Scientist: A tryptophan on a loop, flanked by a tyrosine and an alanine, marks this site on the target, a bacterial Mut7-C RNAse domain-containing protein.

The target sequence is: MENSVADTKIRFIADEMLGKLAKWLRILGYDTIYYREKGDNGLIQRALDENRIILTRDTKLSERKLARKCLLIKSENFWKQFEQVIKELDLDIKNKLFTRCLVCNSELIYVEKESIKEQVPEYTYQNQTNFYKCPNCERIYWAGTHRESMADLINKW

The starting design, a helical minibinder of 92 residues, is: MSESERRALFQAKLAEAREIYKELKEMLKTGDIDDDDRKILAQILALFEDIDKDVFNEDSDRLFEVWEILEDLQEIYVNIKNRLLRKERRRQ

A model of the two together, with the target as the first chain:
């Protein structure tokens, strides 16, 4: 297991143009803020306060002295953006999948299958064994049972 | 991931999305769904139908597109189901 303490502490803040990237980093299990408020100063301050890596395509933002931990996203293509972040930061792509809410960024909690039977598609209920719920927004998640996963796809890059 | 493995993952995700799509179409026909939900559901179903027609395009962007629509189908299902269950409790 290569899930180091440093790897579990990596946190992100993505600017308004990288919402899809933020969502998919959350899928991998990383604490990622999608910052949509006006002003680069607010974004930079939050990144400093919470020790977050800034993700942006704005070169002027990346050159600010206070943007000390910043990764300039080079491509307009989502796939290339995701690949860049994973490879440059050597992210753990398999051991934290589906542990974080894609909408509100809260950590998910395990729930008993029977308690959510009427809330999920019947195919899903019949074919999945583990279910999770966001305690903040109450969205229900399930990890797929197929042996193929995002991690397997990415590891073959 | 070999081409074979990537194709299998794509097909598995697409198959899951198709099953949820079937349930959502049935809800649209038979459910007591308010007008706002009905409009959103119709839009999402139409979007999936367009994606599902292009089954020969299996590049990396398509896999993420299928995954993204699967998340949308799951979310709308849960939202509509919760509203229907609330309506049922009020009547009883």
């Amino acid at each position: 297991m290569e899930n180091s303490v440093a790897d579990t502490k990596i946190r992100f803040i993505a600017d308004e143009m990288l919402g899809k990237l933020a969502k998919w980093l959350r899928i991998l299990g990383y604490d990622t803020i999608y910052y949509r408020e006006k002003g680069d100063n607010g974004l930079i301050q939050r990144a400093l306060d919470e020790n977050r890596i800034i993700l942006t395509r704005d070169t002027k933002l990346s050159e600010r002295k206070l943007a000390r931990k910043c990764l300039l996203i080079k491509s307009e293509n989502f796939w290339k953006q995701f690949e860049q972040v994973i490879k440059e930061l050597d992210l753990d792509i398999k051991n934290k999948l589906f542990t974080r809410c894609l909408v509100c960024n809260s950590e998910l909690i395990y729930v008993e299958k029977e308690s959510i039977k009427e809330q999920v598609p019947e195919y899903t209920y019949q074919n999945q064994t583990n279910f999770y719920k966001c305690p903040n927004c109450e969205r229900i998640y399930w990890a797929g049972t197929h042996r193929e996963s995002m991690a397997d796809l990415i590891n073959k890059w | 991931m070999s081409e074979s493995e990537r194709r299998a993952l794509f097909q598995a995700k697409l198959a899951e999305a198709r099953e949820i799509y079937k349930e959502l179409k049935e809800m649209l026909k038979t459910g007591d769904i308010d007008d706002d939900d009905r409009k959103i559901l119709a839009q999402i179903l139409a979007l999936f139908e367009d994606i599902d027609k292009d089954v020969f395009n299996e590049d990396s962007d398509r896999l993420f597109e299928v995954w993204e629509i699967l998340e949308d189908l799951q979310e709308i299902y849960v939202n509509i189901k919760n509203r229907l269950l609330r309506k049922e409790r009020r009547r009883q």

How is each variant judged?

Colleague: Against the incumbent, the best design so far. Structures and outcomes alike are computed, so each verdict describes a predicted interface with no experiment behind it.

Scientist: Binder L70, on helix 3, has no lasting contact with the target. What does L70->W do to binding?

Colleague: It weakens predicted binding, so L70 stays. The variant has no reliable docked arrangement. The bulky indole may not fit, but there are no contacts to confirm that.

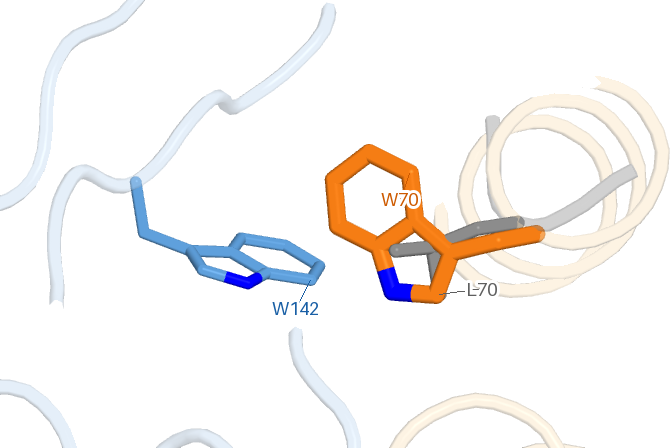
L70->W is shown near target W142, with the old side chain gray, the new one orange and target residues blue. Each close-up shows one of several predicted models, with close polar atoms joined by dashes; only those that persist from model to model count as bonds in the text.

Scientist: On binder helix 1, A8 makes no steady contact and E19 rests against target Y123. Is A8->N with E19->I bad news for binding?

Colleague: Yes, the prediction is bad news, and both are dropped. The binder can no longer be placed with confidence. Asparagine suits helices less well than alanine, but either replacement could be responsible.

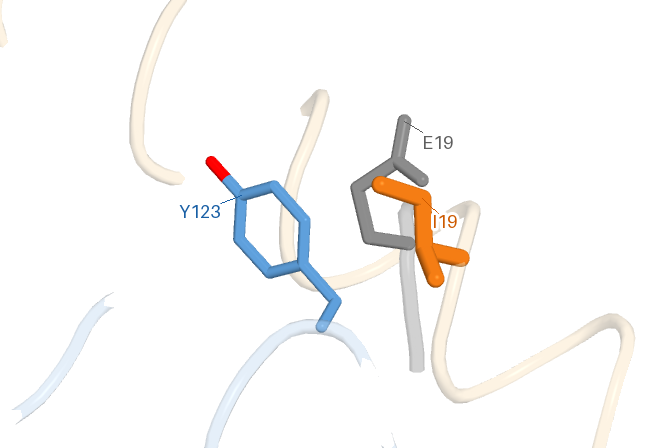
E19->I is shown beside target Y123.

Scientist: On helix 3, D61 grazes target W79, and W67 lies against target W24 and M150. Do D61->E and W67->F leave binding unchanged?

Colleague: Yes, about unchanged as modelled, so the incumbent stays. E61 has no steady partner, and F67 keeps M150 but loses W24. A smaller aromatic ring seems tolerable in this pairing.

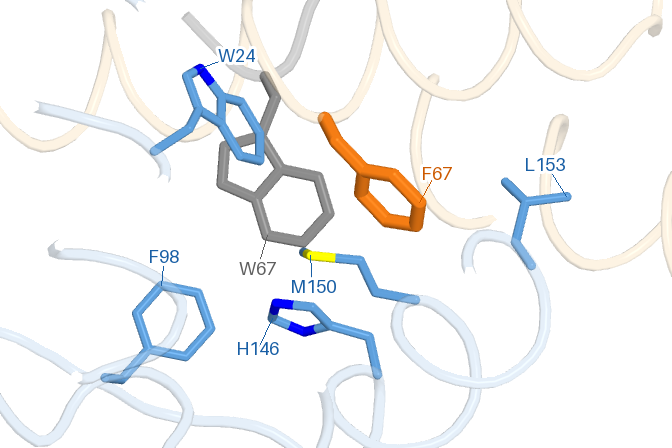
W67->F is shown among target W24, F98, H146, M150 and L153.

Scientist: Binder E19 meets target Y123, and F64 on helix 3 meets target W79. Is the effect of E19->D with F64->Y on affinity positive, negative or null?

Colleague: Negative in the prediction, and neither is kept. No dependable binding geometry emerges. Aspartate has less reach, and tyrosine may bring a hydroxyl into greasy surroundings, but their effects cannot be separated.

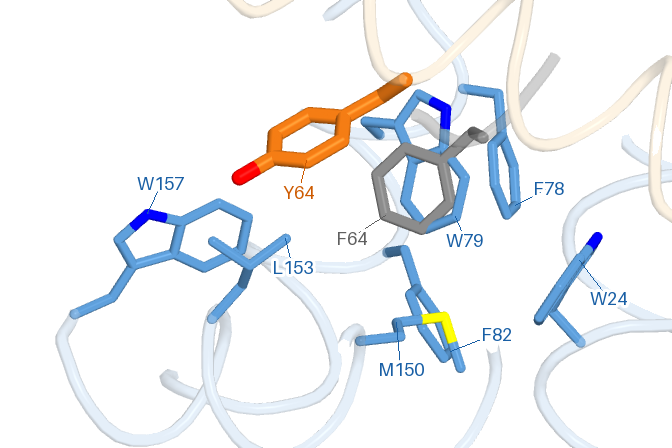
F64->Y is shown with target residues including W24, W79 and M150.

Scientist: L85, late in helix 3, leans on target E118. Does L85->I make this a better binder?

Colleague: No, it is predicted to be much the same, so the incumbent stands. I85 only brushes target E118 and Q119, and binder K81 loses E118. These equally sized hydrophobic side chains appear roughly interchangeable here.

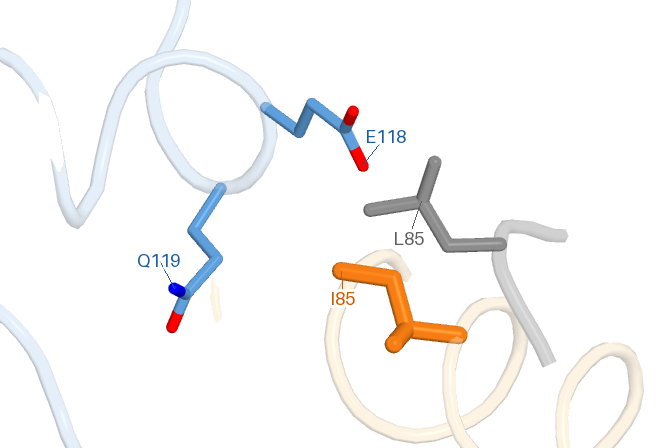
L85->I is shown beside target E118 and Q119.

Scientist: On helix 3, L63 touches target L153, and K81 lies along target E118 and Q119. What do L63->Q and K81->I do to binding?

Colleague: They weaken computed binding and are discarded. The binder's placement becomes uncertain. Making a hydrophobic contact polar could hurt, as could removing a positive charge near E118.

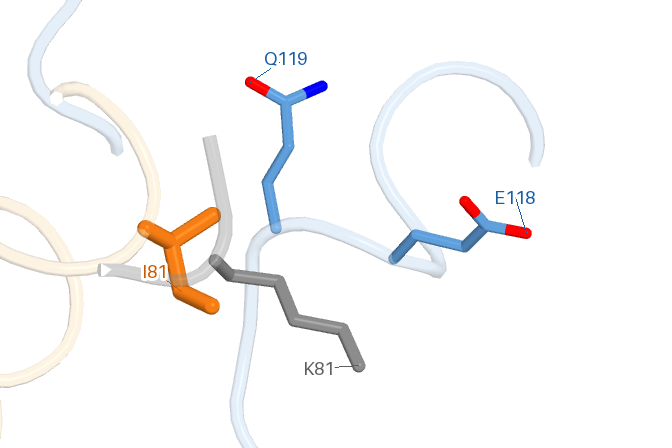
K81->I is shown beside target E118 and Q119.

Scientist: Back at binder F64, against target W79, is F64->N alone bad news?

Colleague: Yes, predicted binding falls, and F64 stays. No trustworthy complex forms in the model. A small polar amide probably cannot stand in for a phenyl ring against tryptophan.

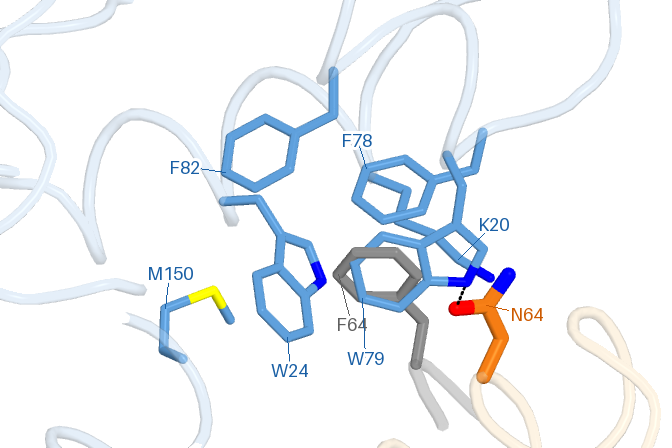
F64->N is shown with target residues including W24, F78, W79 and F82.

Scientist: On helix 3, S60 has no steady partner, while E75 forms a salt bridge with target R139. Do S60->A and E75->A leave binding unchanged?

Colleague: No, predicted binding goes up, and this variant becomes the incumbent. A60 settles against target W157, while A75 just skims R139. The new nonpolar contact and alanine's preference for helices may outweigh the lost salt bridge, though neither replacement can be credited alone.

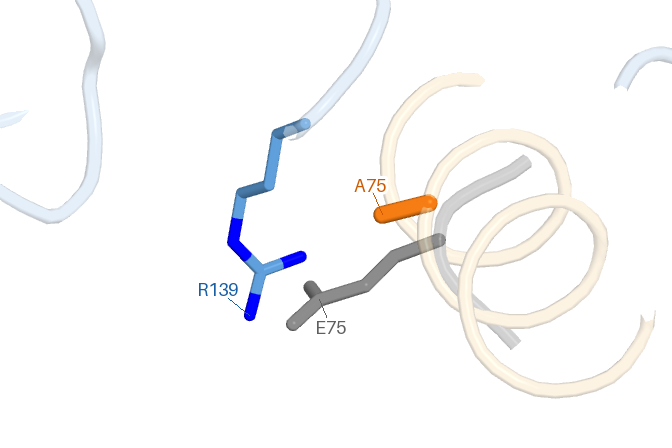
E75->A is shown beside target R139.

Scientist: In that incumbent, E71 on helix 3 hydrogen-bonds to target H146, and L85 grazes target E118 and Q119. Is the effect of E71->M with L85->I positive, negative or null?

Colleague: Strongly positive for predicted affinity, and both are carried forward. M71 nestles among target W24, I27, F98 and L102, I85 contacts target E118, and binder E68 gains a hydrogen bond to target W24. Since L85->I alone makes little difference in the starting design, methionine is the likelier cause. Its flexible, uncharged chain seems well suited to this hydrophobic pocket.

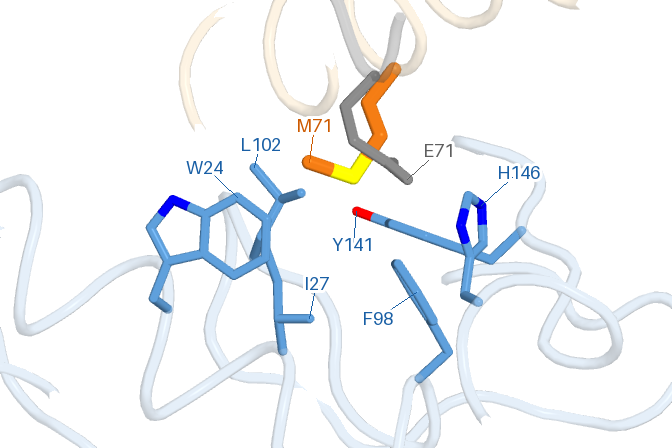
E71->M is shown among target W24, I27, F98, L102, Y141 and H146.

Scientist: K13 on helix 1 hydrogen-bonds to target H146 and S149, and binder F64 now sits among target W24, F78, W79, F82 and L153. Do K13->F and F64->L make a better binder?

Colleague: No, a worse one as modelled, so both are dropped. F13 touches target H146 and M150 without the hydrogen bonds. L64 gains target M150 and W157 but loses F78 and F82. Either the missing polar bonds or the missing ring at position 64 could explain it.

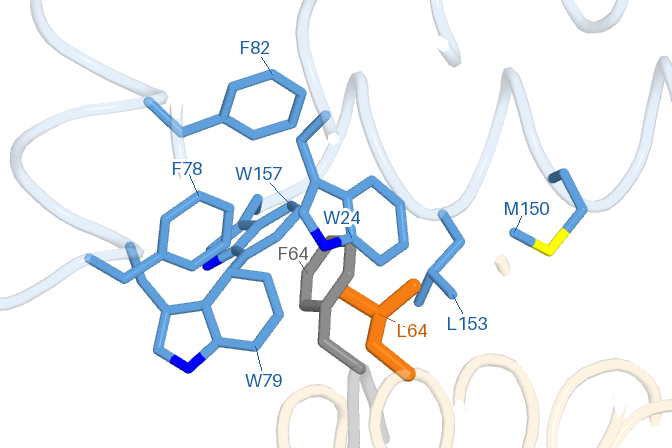
F64->L is shown with target residues including W24, F78, W79 and F82.

Scientist: E23 on helix 1 touches target P121 and E122 and hydrogen-bonds to the backbone of E122 and Y123. Binder D61 hydrogen-bonds to target N77 and the W79 backbone. What do E23->A and D61->E do to binding?

Colleague: They weaken it in the prediction, and the incumbent stays. A23 has no lasting contact, and E61 merely rests on W79. Both positions give up hydrogen bonds, and either loss, or the combination, may matter.

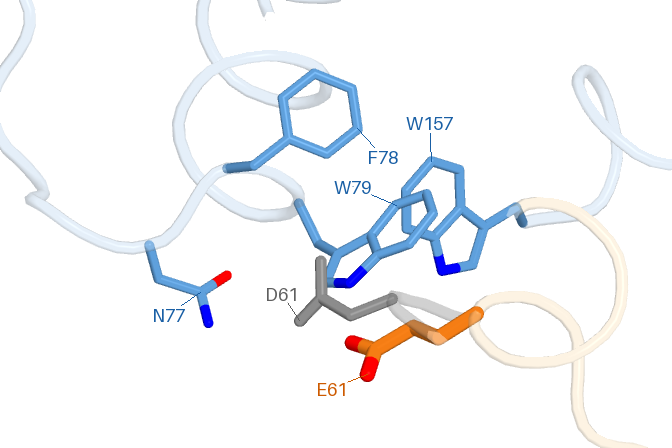
D61->E is shown with target N77, F78, W79 and W157.

Scientist: Binder K13 bonds to target H146 and S149, while Y77 on helix 3 covers target Q119, V120 and P121. Is K13->E with Y77->N bad news?

Colleague: Yes, very bad news for predicted binding, and neither is kept. E13 still hydrogen-bonds to H146 but not S149, and N77 retains only P121. Losing the broad ring plausibly hurts, though the charge reversal at position 13 may too.

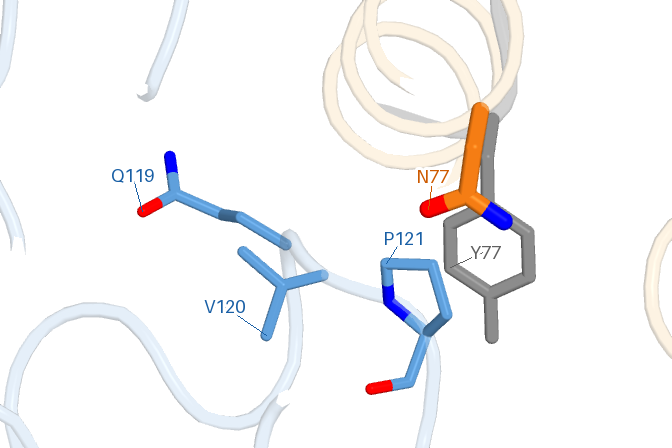
Y77->N is shown beside target Q119, V120 and P121.

Scientist: Binder E23 and Y77 both meet target P121, with E23 also bonding to the neighbouring backbone. Do E23->Y and Y77->E leave binding unchanged?

Colleague: No, computed binding goes down sharply, and the variant is discarded. Y23 finds no steady partner, E77 touches only P121, and binder E16 and E19 lose target Y123. Together the replacements appear to loosen the hold on this stretch of the target.

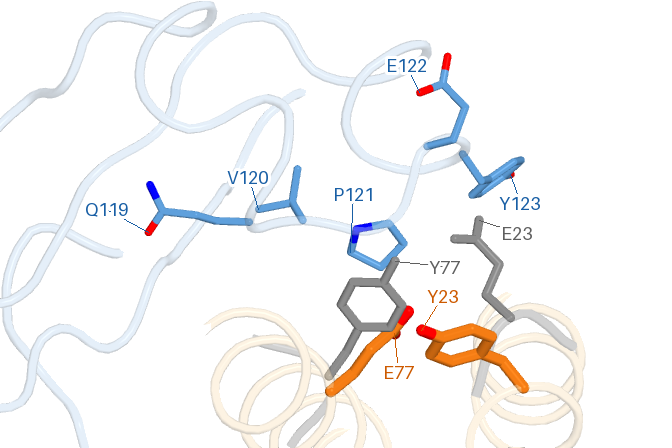
Y77->E and E23->Y are shown along target Q119 through Y123.

Scientist: V78 on helix 3 sits against target V120 and I140. Is the effect of V78->T on affinity positive, negative or null?

Colleague: Positive as predicted, giving a new incumbent. T78 keeps contact with I140, hydrogen-bonds to its backbone and reaches target W142. Threonine has nearly valine's shape, so its hydroxyl probably satisfies a backbone group at little cost in packing. The binder also shifts, bringing its F64 against target I154, so the gain may not be wholly local.

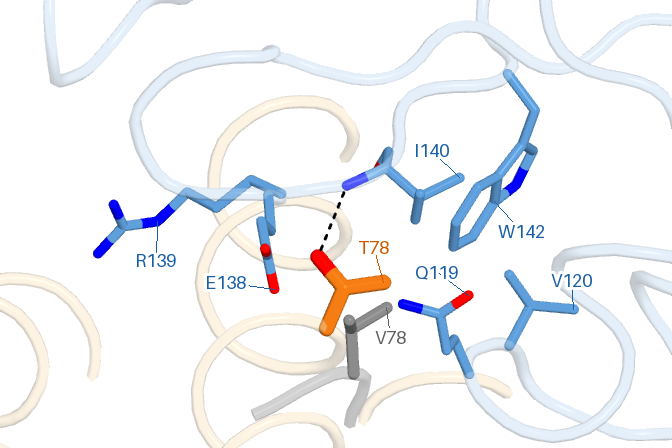
V78->T is shown with target residues including V120, I140 and W142.

Scientist: After that shift, binder E23 touches only target P121. Does E23->A alone make a better binder?

Colleague: No, it is essentially no different in the model, and E23 stays. A23 also reaches P121. With its backbone hydrogen bonds already absent in this arrangement, glutamate apparently offers little that alanine cannot.

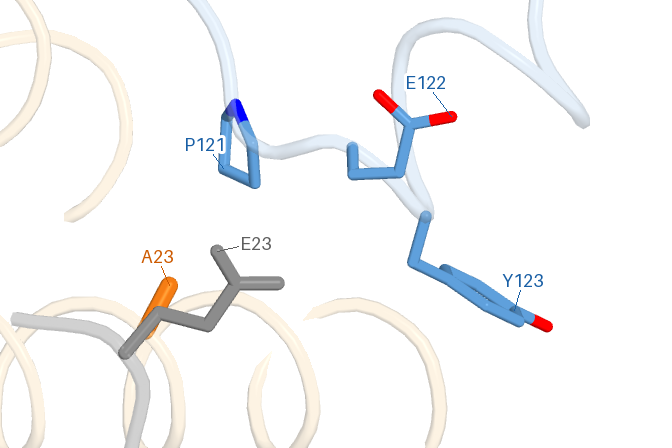
E23->A is shown beside target P121, E122 and Y123.

Scientist: Binder E23 still meets target P121, while A75 touches target Y141 and hydrogen-bonds through its own backbone to target R139. What do E23->Y and A75->Q do to binding?

Colleague: They greatly weaken predicted binding and are dropped. Yet Y23 keeps P121 and bonds to the target Y123 backbone, while Q75 contacts R139 and Y141 and bonds to the target I140 backbone. These contacts do not explain the fall. Binder E16 does lose its bond to target W142, so the added bulk may disturb the wider fit.

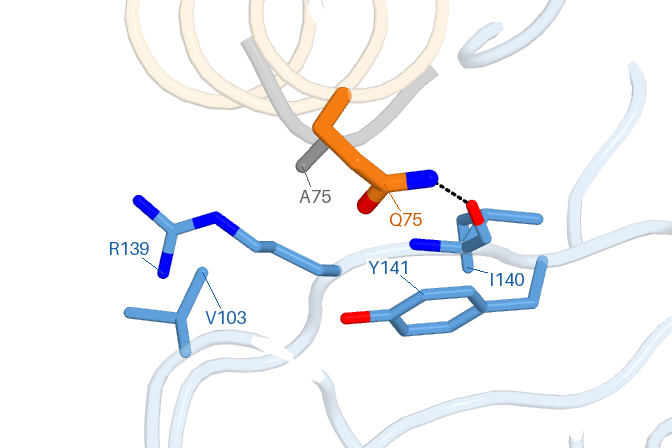
A75->Q is shown among target V103, R139, I140 and Y141.

Scientist: Binder I85 lies against target E118 and Q119. Is I85->A bad news?

Colleague: Yes, binding is expected to weaken, so I85 stays. A85 makes no steady contact, binder K81 loses target E118, and binder R86 loses its salt bridge to target E138. A larger side chain, whether leucine or isoleucine, probably steadies this end of helix 3.

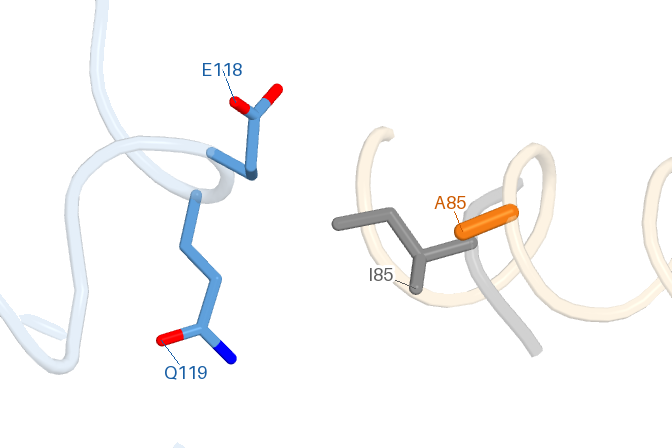
I85->A is shown beside target E118 and Q119.

Scientist: M1, in the binder's opening loop, touches target S149, and L63 touches target L153. Do M1->E and L63->W leave binding unchanged?

Colleague: Yes, roughly unchanged in the prediction, so neither is adopted. E1 forms a salt bridge with target K156, and W63 keeps L153. A charge pair at a presumably mobile chain end may be worth little, and the larger ring finds no new partner.

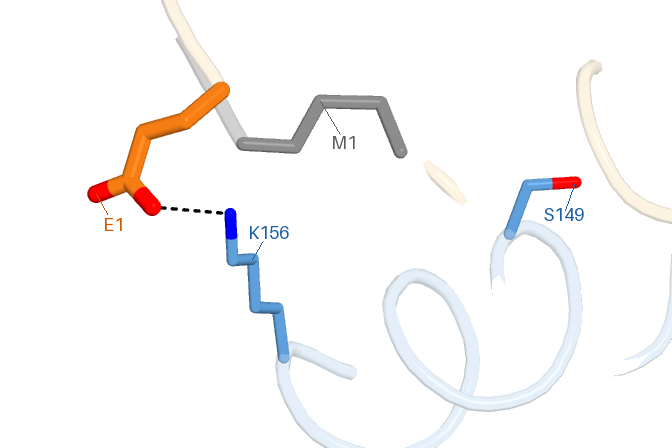
M1->E is shown with target S149 and K156.

Scientist: Which design is best overall?

Colleague: The one carrying S60->A, E71->M, E75->A, V78->T and L85->I, all on helix 3. It is predicted to bind far better than the starting design, with a confidently modelled interface.

Its sequence is: MSESERRALFQAKLAEAREIYKELKEMLKTGDIDDDDRKILAQILALFEDIDKDVFNEDADRLFEVWEILMDLQAIYTNIKNRLIRKERRRQ

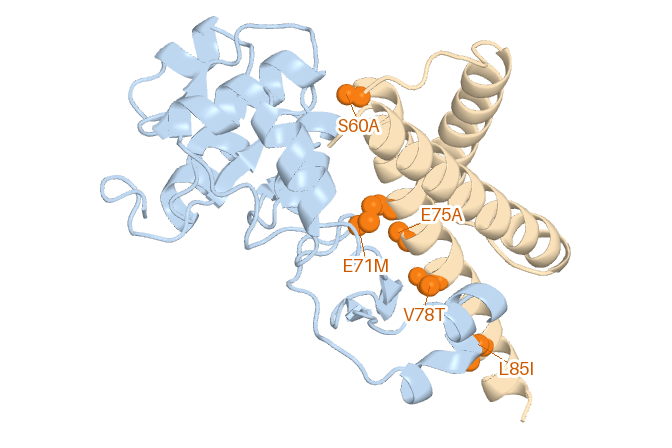
The whole final complex is shown with the target pale blue, the binder pale orange and side chains that differ from the start as orange spheres.

Scientist: What does this target want from a binder?

Colleague: The predictions favor a helix with hydrophobic anchors and polar groups around them. Binder position 64 suits phenylalanine, set among target W24, W79, M150 and W157, with an aromatic neighbour at 67. Position 71 suits methionine, which ends up against target F98, L102, Y141 and A143. Alanines at binder 60 and 75 are favored as a pair, threonine at 78 reaches the target I140 backbone, and isoleucine or leucine at 85 lies beside target E118. Binder K13, bonded to target H146, and binder Y77, against target V120 and P121, look worth keeping, though that evidence comes from paired replacements.

The predictions disfavor tryptophan at binder 70, asparagine at 64 and alanine at 85. Tyrosine at binder 23 appears in both of its variants with a large loss, although never alone. An added salt bridge or hydrogen bond does not by itself promise better predicted binding, since the side chain must also fit the rest of the interface.